Engineer: An exposed strand edge has backbone groups that need hydrogen-bond partners, and the oily side chains beside it need cover from water. How does a 91-residue minibinder supply both to a DUF4362 domain-containing protein from Clostridia?

The target sequence: MIVKCLDDTLCSTLTVNKEYNVIEEAPEYYVIIDDKNNETICRKSRFSIIEDGDLTKKAKATINELNYQLENEAKDIKQFSIRKNSKGEIKEISIKFKFN

The starting binder: QFSSPWGTIEPNPPKGTITIKINVKALKKLFIKVLKKAGFSDSEKEKIIQLANIAVKALKMVLRKMKLSKRDRKQIKKIIKILIRIILELQ

Predicted structure:
């Protein structure tokens, strides 16, 4: 989940309009990674939730992890198939990678 | 799991696998929309770019590791070119 700072009053490690990753959520606070790269407990009232930001960030994080695994950890293609139409043109490709 | 009309990515962490599927007909339809400058939201562009990057990497691994007919290699290379063009046009 990504949140945008609206209020940096009395907090030198937050910046207004800057986006922060939420690593833990509780009823009244977030734990975020601040400007100095430290875990910091902050009231939820300091932030607005970026709509689609949590889904978009989760998608980005998952895609970045998949990219890393494909480049560095994928050992073999476990299963590979091609479906063709009657003219021999590729219609669908399916690839299963094994990682770890 | 990420899903779109032209491509899906299905992780299975307990089995240690990732399955990627590409629907070529739907991909070609997307390509036509991109070339015609169809309006895409920033969220749609980002999703398309991210999925296309993964698809390119997966298909390049197929070309390196799989024994393919000359015709199949040519078609896969063409699919890669389409994906790269989509990425560049949406950026």
């Amino acid at each position: 989940m990504i949140v945008k700072c609206l209020d940096d009053t009395l907090c030198s490690t937050l910046t207004v309009n800057k986006e922060y990753n939420v690593i833990e959520e509780a009823p009244e606070y977030y734990v975020i990674i601040d400007d100095k790269n430290n875990e910091t407990i902050c009231r939820k009232s300091r932030f607005s939730i970026i709509e689609d930001g949590d889904l978009t960030k989760k998608a980005k994080a998952t895609i970045n992890e998949l990219n890393y695994q494909l480049e560095n950890e994928a050992k073999d293609i476990k299963q590979f198939s091609i479906r063709k139409n009657s003219k021999g043109e590729i219609k669908e490709i399916s690839i299963k990678f094994k990682f770890n | 799991q990420f899903s779109s009309p032209w491509g899906t990515i299905e992780p299975n962490p307990p089995k240690g696998t990732i399955t990627i599927k590409i629907n070529v007909k739907a991909l070609k339809k997307l390509f036509i929309k991109v070339l015609k400058k169809a309006g895409f939201s920033d969220s749609e562009k980002e999703k398309i770019i991210q999925l296309a990057n993964i698809a390119v990497k997966a298909l390049k691994m197929v070309l390196r590791k799989m024994k393919l007919s000359k015709r199949d290699r040519k078609q896969i290379k063409k699919i890669i070119k389409i994906l790269i063009r989509i990425i560049l046009e949406l950026q």

Analyst: The structures and outcomes here are all predictions, with no measured affinities behind them. The binder's third strand pairs with the target strand that includes Ile93 through Phe99, while its second helix and the following loop cover the target's Phe80, Ile95 and Phe97. Each round builds on the current lead, which changes only when a variant is predicted to do better.

Engineer: Binder Ile76, in the third helix, grazes target Phe80, Ile82, Ile90 and Ile93. Does I76V gain or lose predicted affinity?

Analyst: Neither. The shorter valine still brushes target Ile90 and Ile93, and the other light contacts seem dispensable.

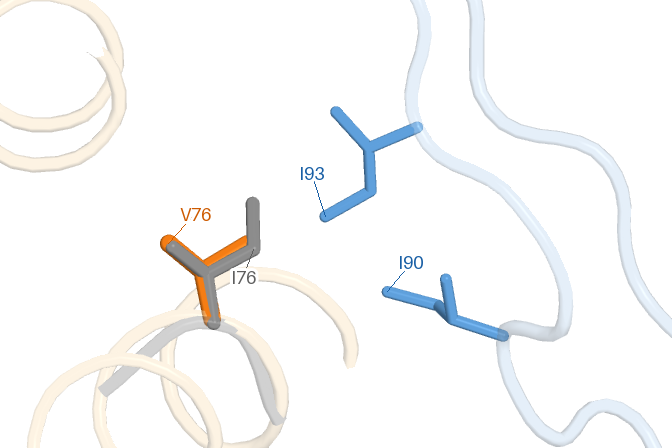
I76V near target Ile90 and Ile93, with the old binder laid onto the new pose, the old side chain gray, the new one orange and target residues blue. The close-ups each come from a single predicted structure, whose polar contacts are dashed; the text counts only contacts that most of the models share.

Engineer: Binder Val24, in the first helix, rests against target Ile90 and Lys91 and pairs with the latter's backbone. Would V24Y mature affinity in the model?

Analyst: No, predicted affinity stays flat. Tyrosine keeps those contacts, apparently gaining nothing from its ring. Elsewhere, binder Met61 leaves target Ala74, and binder Gln75 loses its hydrogen bond to target Gly88.

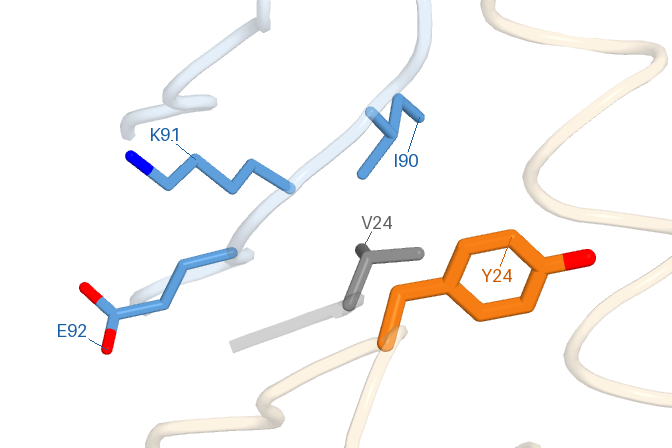
V24Y beside target Ile90, Lys91 and Glu92.

Engineer: Gln1, at the binder's tip, has no lasting contact with the target. Can Q1S be expected to out-bind the current lead?

Analyst: Yes, it can, and it becomes the current lead. Serine makes no lasting contact either, and binder Met61 comes off target Ala74, so the contacts do not explain the predicted gain.

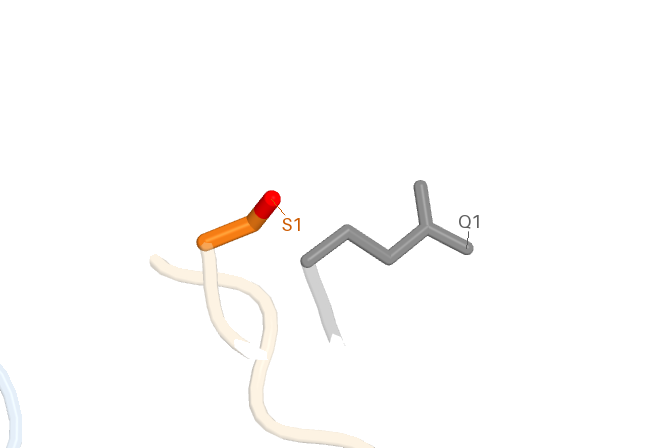
Q1S, with no target residue close enough to draw.

Engineer: G7L/I32K/G39K/A58N come together. The binder's Gly7 in the second strand, Ile32 in the first helix and Gly39 in a loop lack steady target contacts, while its Ala58 in the second helix meets target Phe97. Is affinity predicted to drop?

Analyst: No, it is predicted to rise, and all four swaps carry forward. Asn58 still meets target Phe97, and the other three stay out of contact, but the pose shifts. Binder Ile18 now reaches target Phe97, binder Asp42 meets target Leu10, and binder Glu46 trades a salt bridge with target Lys60 for a hydrogen bond to the target's Ser12 backbone. Binder Phe2 and Ile9 leave target Ile63 and Leu66, respectively. The new seating may account for the gain, but no single swap can be credited.

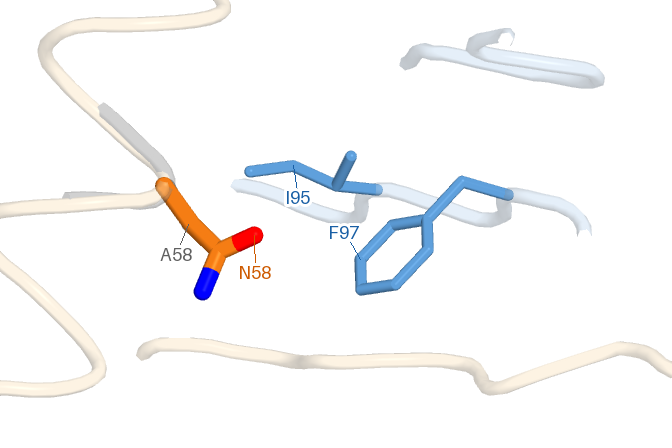
A58N near target Ile95 and Phe97, with the old binder laid onto the new pose.

Engineer: Binder Met66, in the loop after the second helix, lies against target Ile77 and Phe80. What would you expect M66F to do to binding?

Analyst: Probably weaken it, so methionine stays. Phenylalanine touches the same partners, but binder Lys57 loses its hydrogen bond to target Tyr68. A rigid ring may fit this patch less comfortably than a flexible chain.

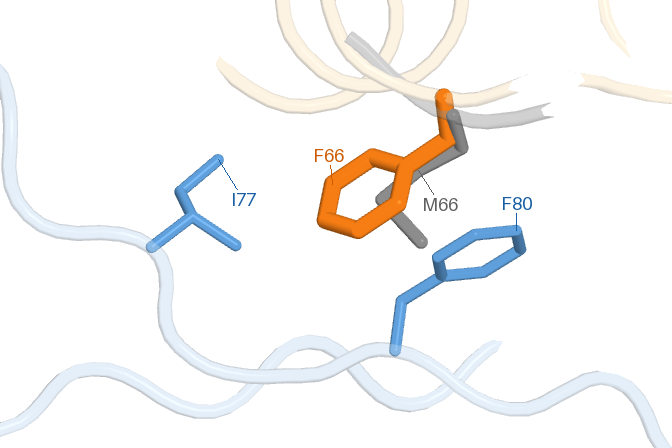
M66F beside target Ile77 and Phe80.

Engineer: The binder's terminal Gln91 hydrogen-bonds to the backbone of target Ile41 and Arg43, and both leans on and bonds to target Arg46. In which direction does Q91D push predicted binding?

Analyst: Downward, so glutamine stays. Aspartate forms a salt bridge with target Arg46 and lies against Arg43, keeping that backbone bond, but loses the bond to target Ile41. Binder Arg85 also moves away from the like charge of target Arg43. Aspartate is shorter and its side chain cannot donate a hydrogen bond, which may outweigh the better charge match.

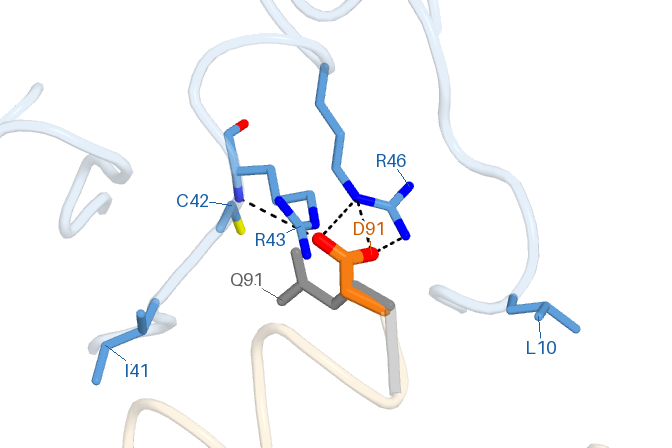
Q91D among target Leu10, Ile41, Cys42, Arg43 and Arg46.

Engineer: Binder Arg64, in the second helix, lies against target Glu73 in a salt bridge. Does R64H lose or gain computed affinity?

Analyst: Neither, and the current lead stands. Histidine stays against target Glu73 with a hydrogen bond, and binder Lys65 gains one to the target's Asn72 backbone. These may offset the lost charge pair.

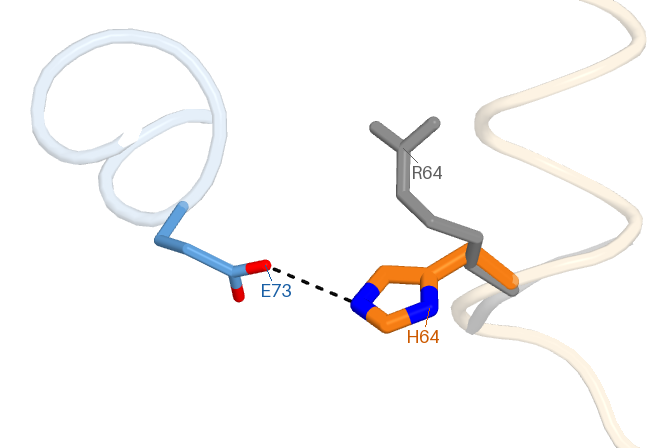
R64H beside target Glu73.

Engineer: Back at binder Ile76, with its light hold on target Phe80, Ile82, Ile90 and Ile93, would I76M count as affinity-maturing?

Analyst: No, modelled affinity is level, so isoleucine stays. Methionine skims the same residues. Taken with valine, this suggests a loose fit that accepts several nonpolar shapes.

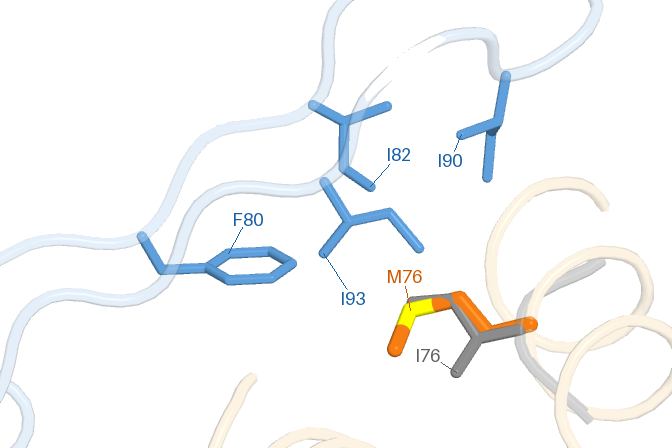
I76M among target Phe80, Ile82, Ile90 and Ile93.

Engineer: Binder Lys25, in the first helix, only just reaches target Lys91. Can K25Y out-bind the current lead?

Analyst: No, the prediction is a tie. Tyrosine's contact with target Lys91 is just as faint, so the position is probably too peripheral for its charge to matter.

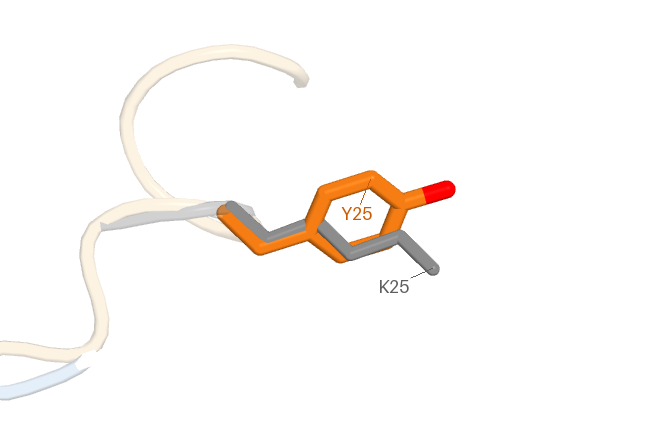
K25Y, with no target residue near enough to show.

Engineer: Binder Met61, in the second helix, now rests on target Lys75 and Ile77. Does M61L lose affinity?

Analyst: No, predicted affinity is preserved, though the swap is not kept. Leucine holds those contacts and adds target Phe97, while binder Ile18 comes off that ring. The changes may simply cancel.

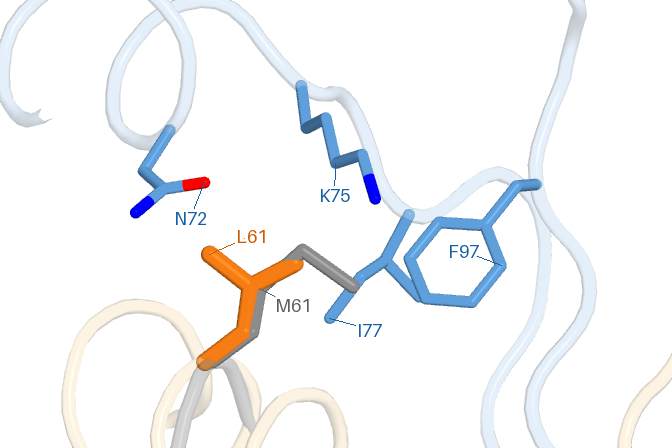
M61L among target Asn72, Lys75, Ile77 and Phe97.

Engineer: Its neighbor, binder Val62, covers target Phe80 and Ile95. What, if anything, should V62A do to binding strength?

Analyst: Probably nothing, by the prediction. Alanine keeps target Phe80 but loses Ile95. Binder Lys65 also stops leaning on target Glu73, and binder Arg85 moves away from target Arg43. Less repulsion might balance the thinner packing.

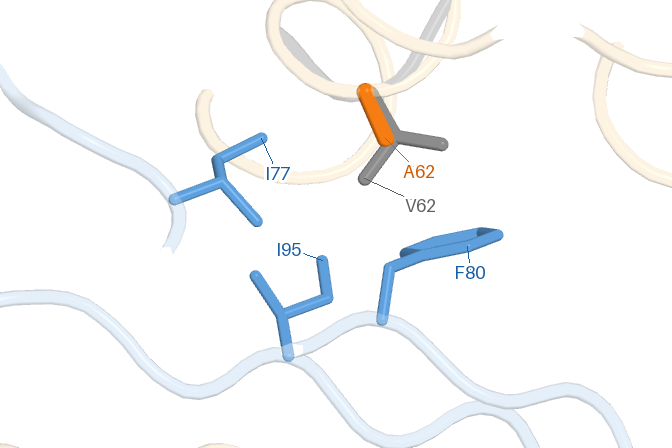
V62A near target Ile77, Phe80 and Ile95.

Engineer: Binder Ile20, in the third strand, pairs with the backbone of target Ile95 and sits against target Phe97. Which way does I20Y move predicted binding?

Analyst: Upward, and it joins the current lead. Tyrosine keeps the same contacts, while binder Ile18 leaves target Phe97. A broad aromatic face may suit that ring better than a branched chain does, though no new partner appears to explain the gain.

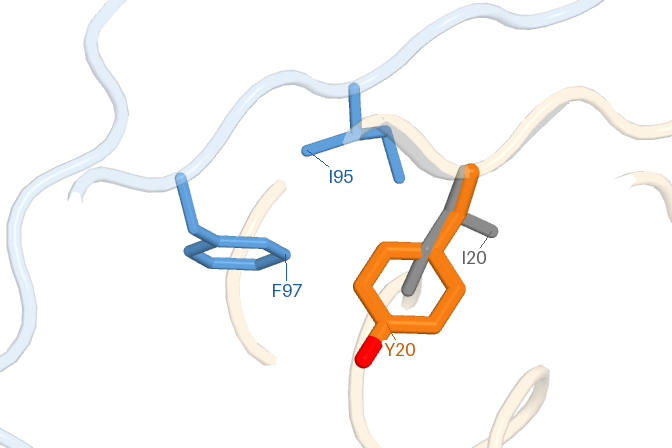
I20Y beside target Ile95 and Phe97.

Engineer: Binder Asn12, in the second strand, has no settled target contact. Does N12W bring a gain or a loss in affinity?

Analyst: Neither is predicted. Tryptophan finds no partner either, so its extra surface presumably goes unused.

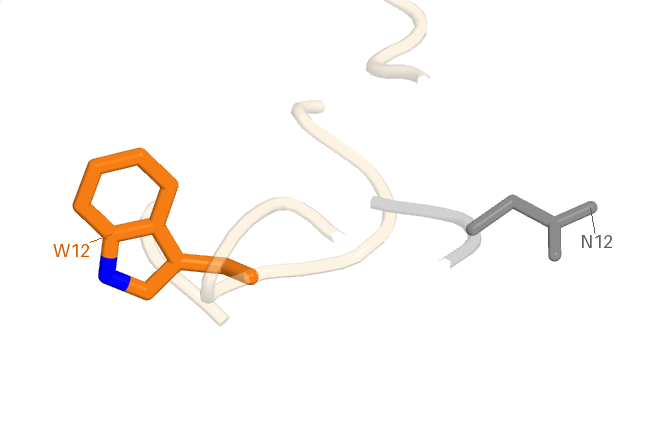
N12W, with the old binder laid onto the new pose and no target residue close enough to draw.

Engineer: Binder Glu46, in the second helix, touches target Leu10 and hydrogen-bonds to the backbone and side chain of target Ser12. Would E46K mature affinity?

Analyst: No, computed affinity stays flat. Lysine keeps target Leu10 but drops the bonds to Ser12. Such polar contacts compete with water and may be worth little here.

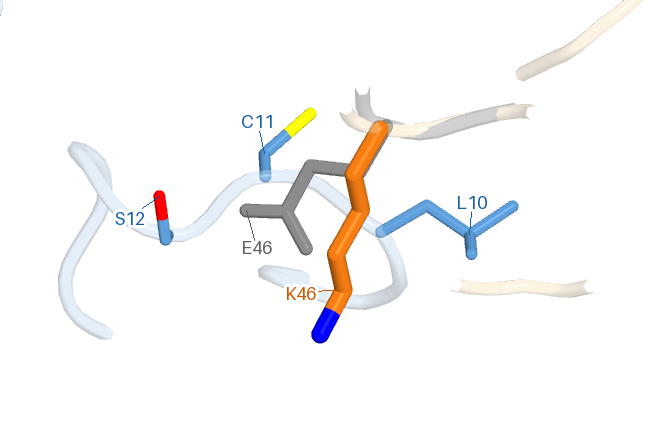
E46K near target Leu10, Cys11 and Ser12.

Engineer: In the same helix, binder Lys57 lies against target Glu39, hydrogen-bonds to target Tyr68 and Asn72, and sits near the positive charge of target Lys75. Can K57Q beat the current lead?

Analyst: No, they tie in the model. Glutamine retains only the bond to target Tyr68. Relief from the nearby like charge may compensate for the lost contacts.

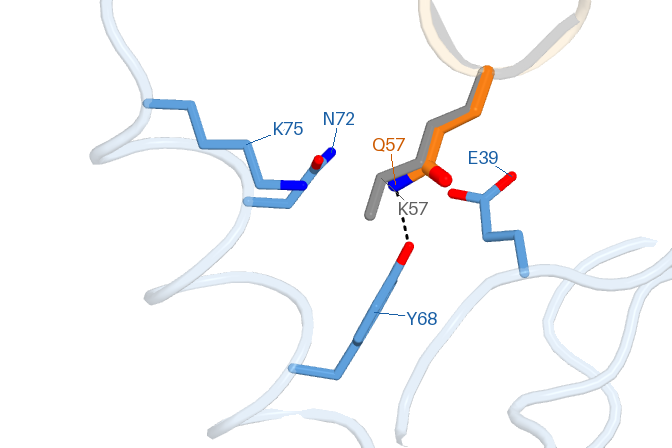
K57Q among target Glu39, Tyr68, Asn72 and Lys75.

Engineer: Binder Val24 still meets target Ile90 and Lys91, backbone bond included. Does V24I cost affinity?

Analyst: No, affinity is expected to hold steady. Isoleucine makes the same contacts, as tyrosine does, suggesting that backbone pairing matters more here than side-chain size.

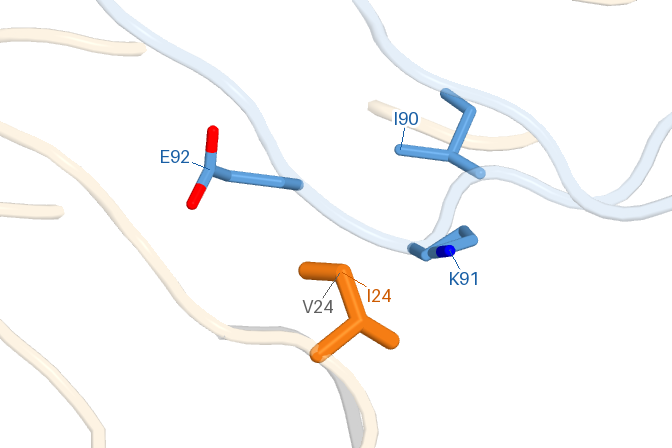
V24I beside target Ile90, Lys91 and Glu92.

Engineer: Binder Ile79, in the third helix, brushes target Ile93. What do you expect from I79Q?

Analyst: Probably no change in modelled binding. Glutamine has no persistent target contact, while binder Lys21 settles against target Glu92. The isoleucine seems to contribute little to the interface.

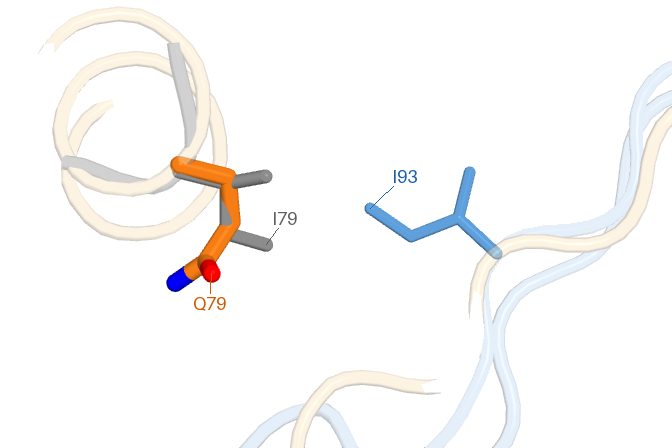
I79Q near target Ile93.

Engineer: Binder Gly16, in the third strand, pairs with the backbone of target Phe99. Where does G16W push binding?

Analyst: Nowhere, as the prediction stays put. The backbone bond survives, the ring adds no contact, and elsewhere binder Lys65 meets target Ile77. The pairing apparently does not require glycine.

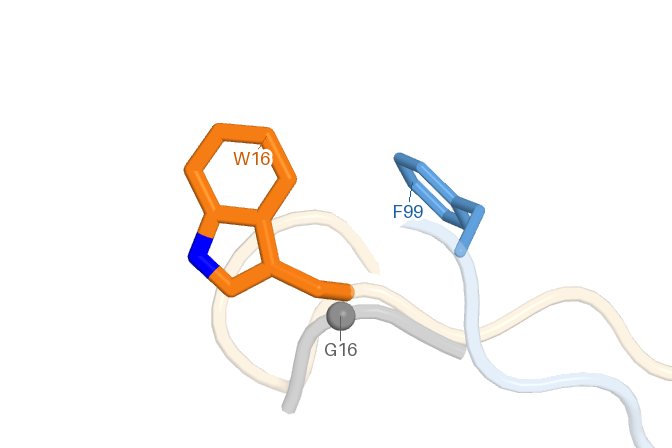
G16W beside target Phe99.

Engineer: Which design comes out best overall?

Analyst: The one carrying Q1S/G7L/I20Y/I32K/G39K/A58N. It is predicted to bind far better than the start, with a confidently modelled interface.

Its sequence: SFSSPWLTIEPNPPKGTITYKINVKALKKLFKKVLKKAKFSDSEKEKIIQLANIAVKNLKMVLRKMKLSKRDRKQIKKIIKILIRIILELQ

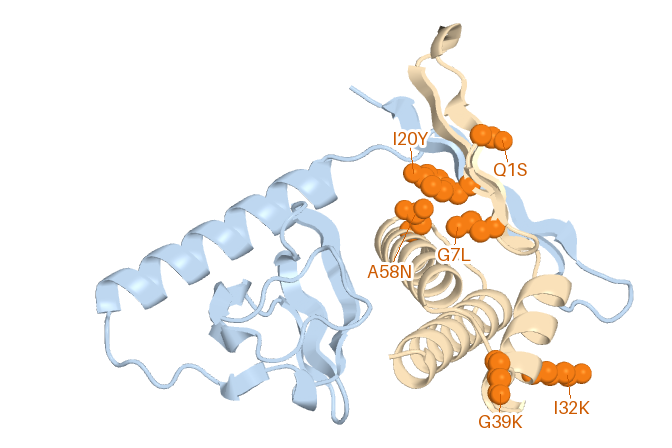
The whole final complex, with the target pale blue, the binder pale orange and side chains that differ from the start as orange spheres.

Engineer: What does this target want from a binder?

Analyst: The predictions favor backbone pairing from binder positions 16, 18, 20, 22 and 24 along the target strand from Phe99 to Lys91, with tyrosine preferred to isoleucine at binder position 20, against target Phe97. Beside that strand, binder Leu59, Met61, Val62, Met66 and Leu68 give nonpolar cover to target Ile77, Phe80, Ile93, Ile95 and Phe97. In the favored pose, binder Ile84, Ile87 and Leu88 also cover the patch around target Tyr29 and Ile41, and binder Gln91 offers a neutral amide to the neighboring target backbone.

They disfavor phenylalanine in place of the flexible methionine at binder position 66, and aspartate at 91 despite its salt bridge. They give no reward for extra bulk at binder positions 12, 16, 24 or 25, and are indifferent to the swaps tried at 46, 57, 61, 62, 64, 76 and 79. Residues outside the interface can still matter, as binder Ser1 suggests, but the favored foundation is a paired strand flanked by well-fitting nonpolar side chains, with hydrogen bonds to the target's exposed backbone.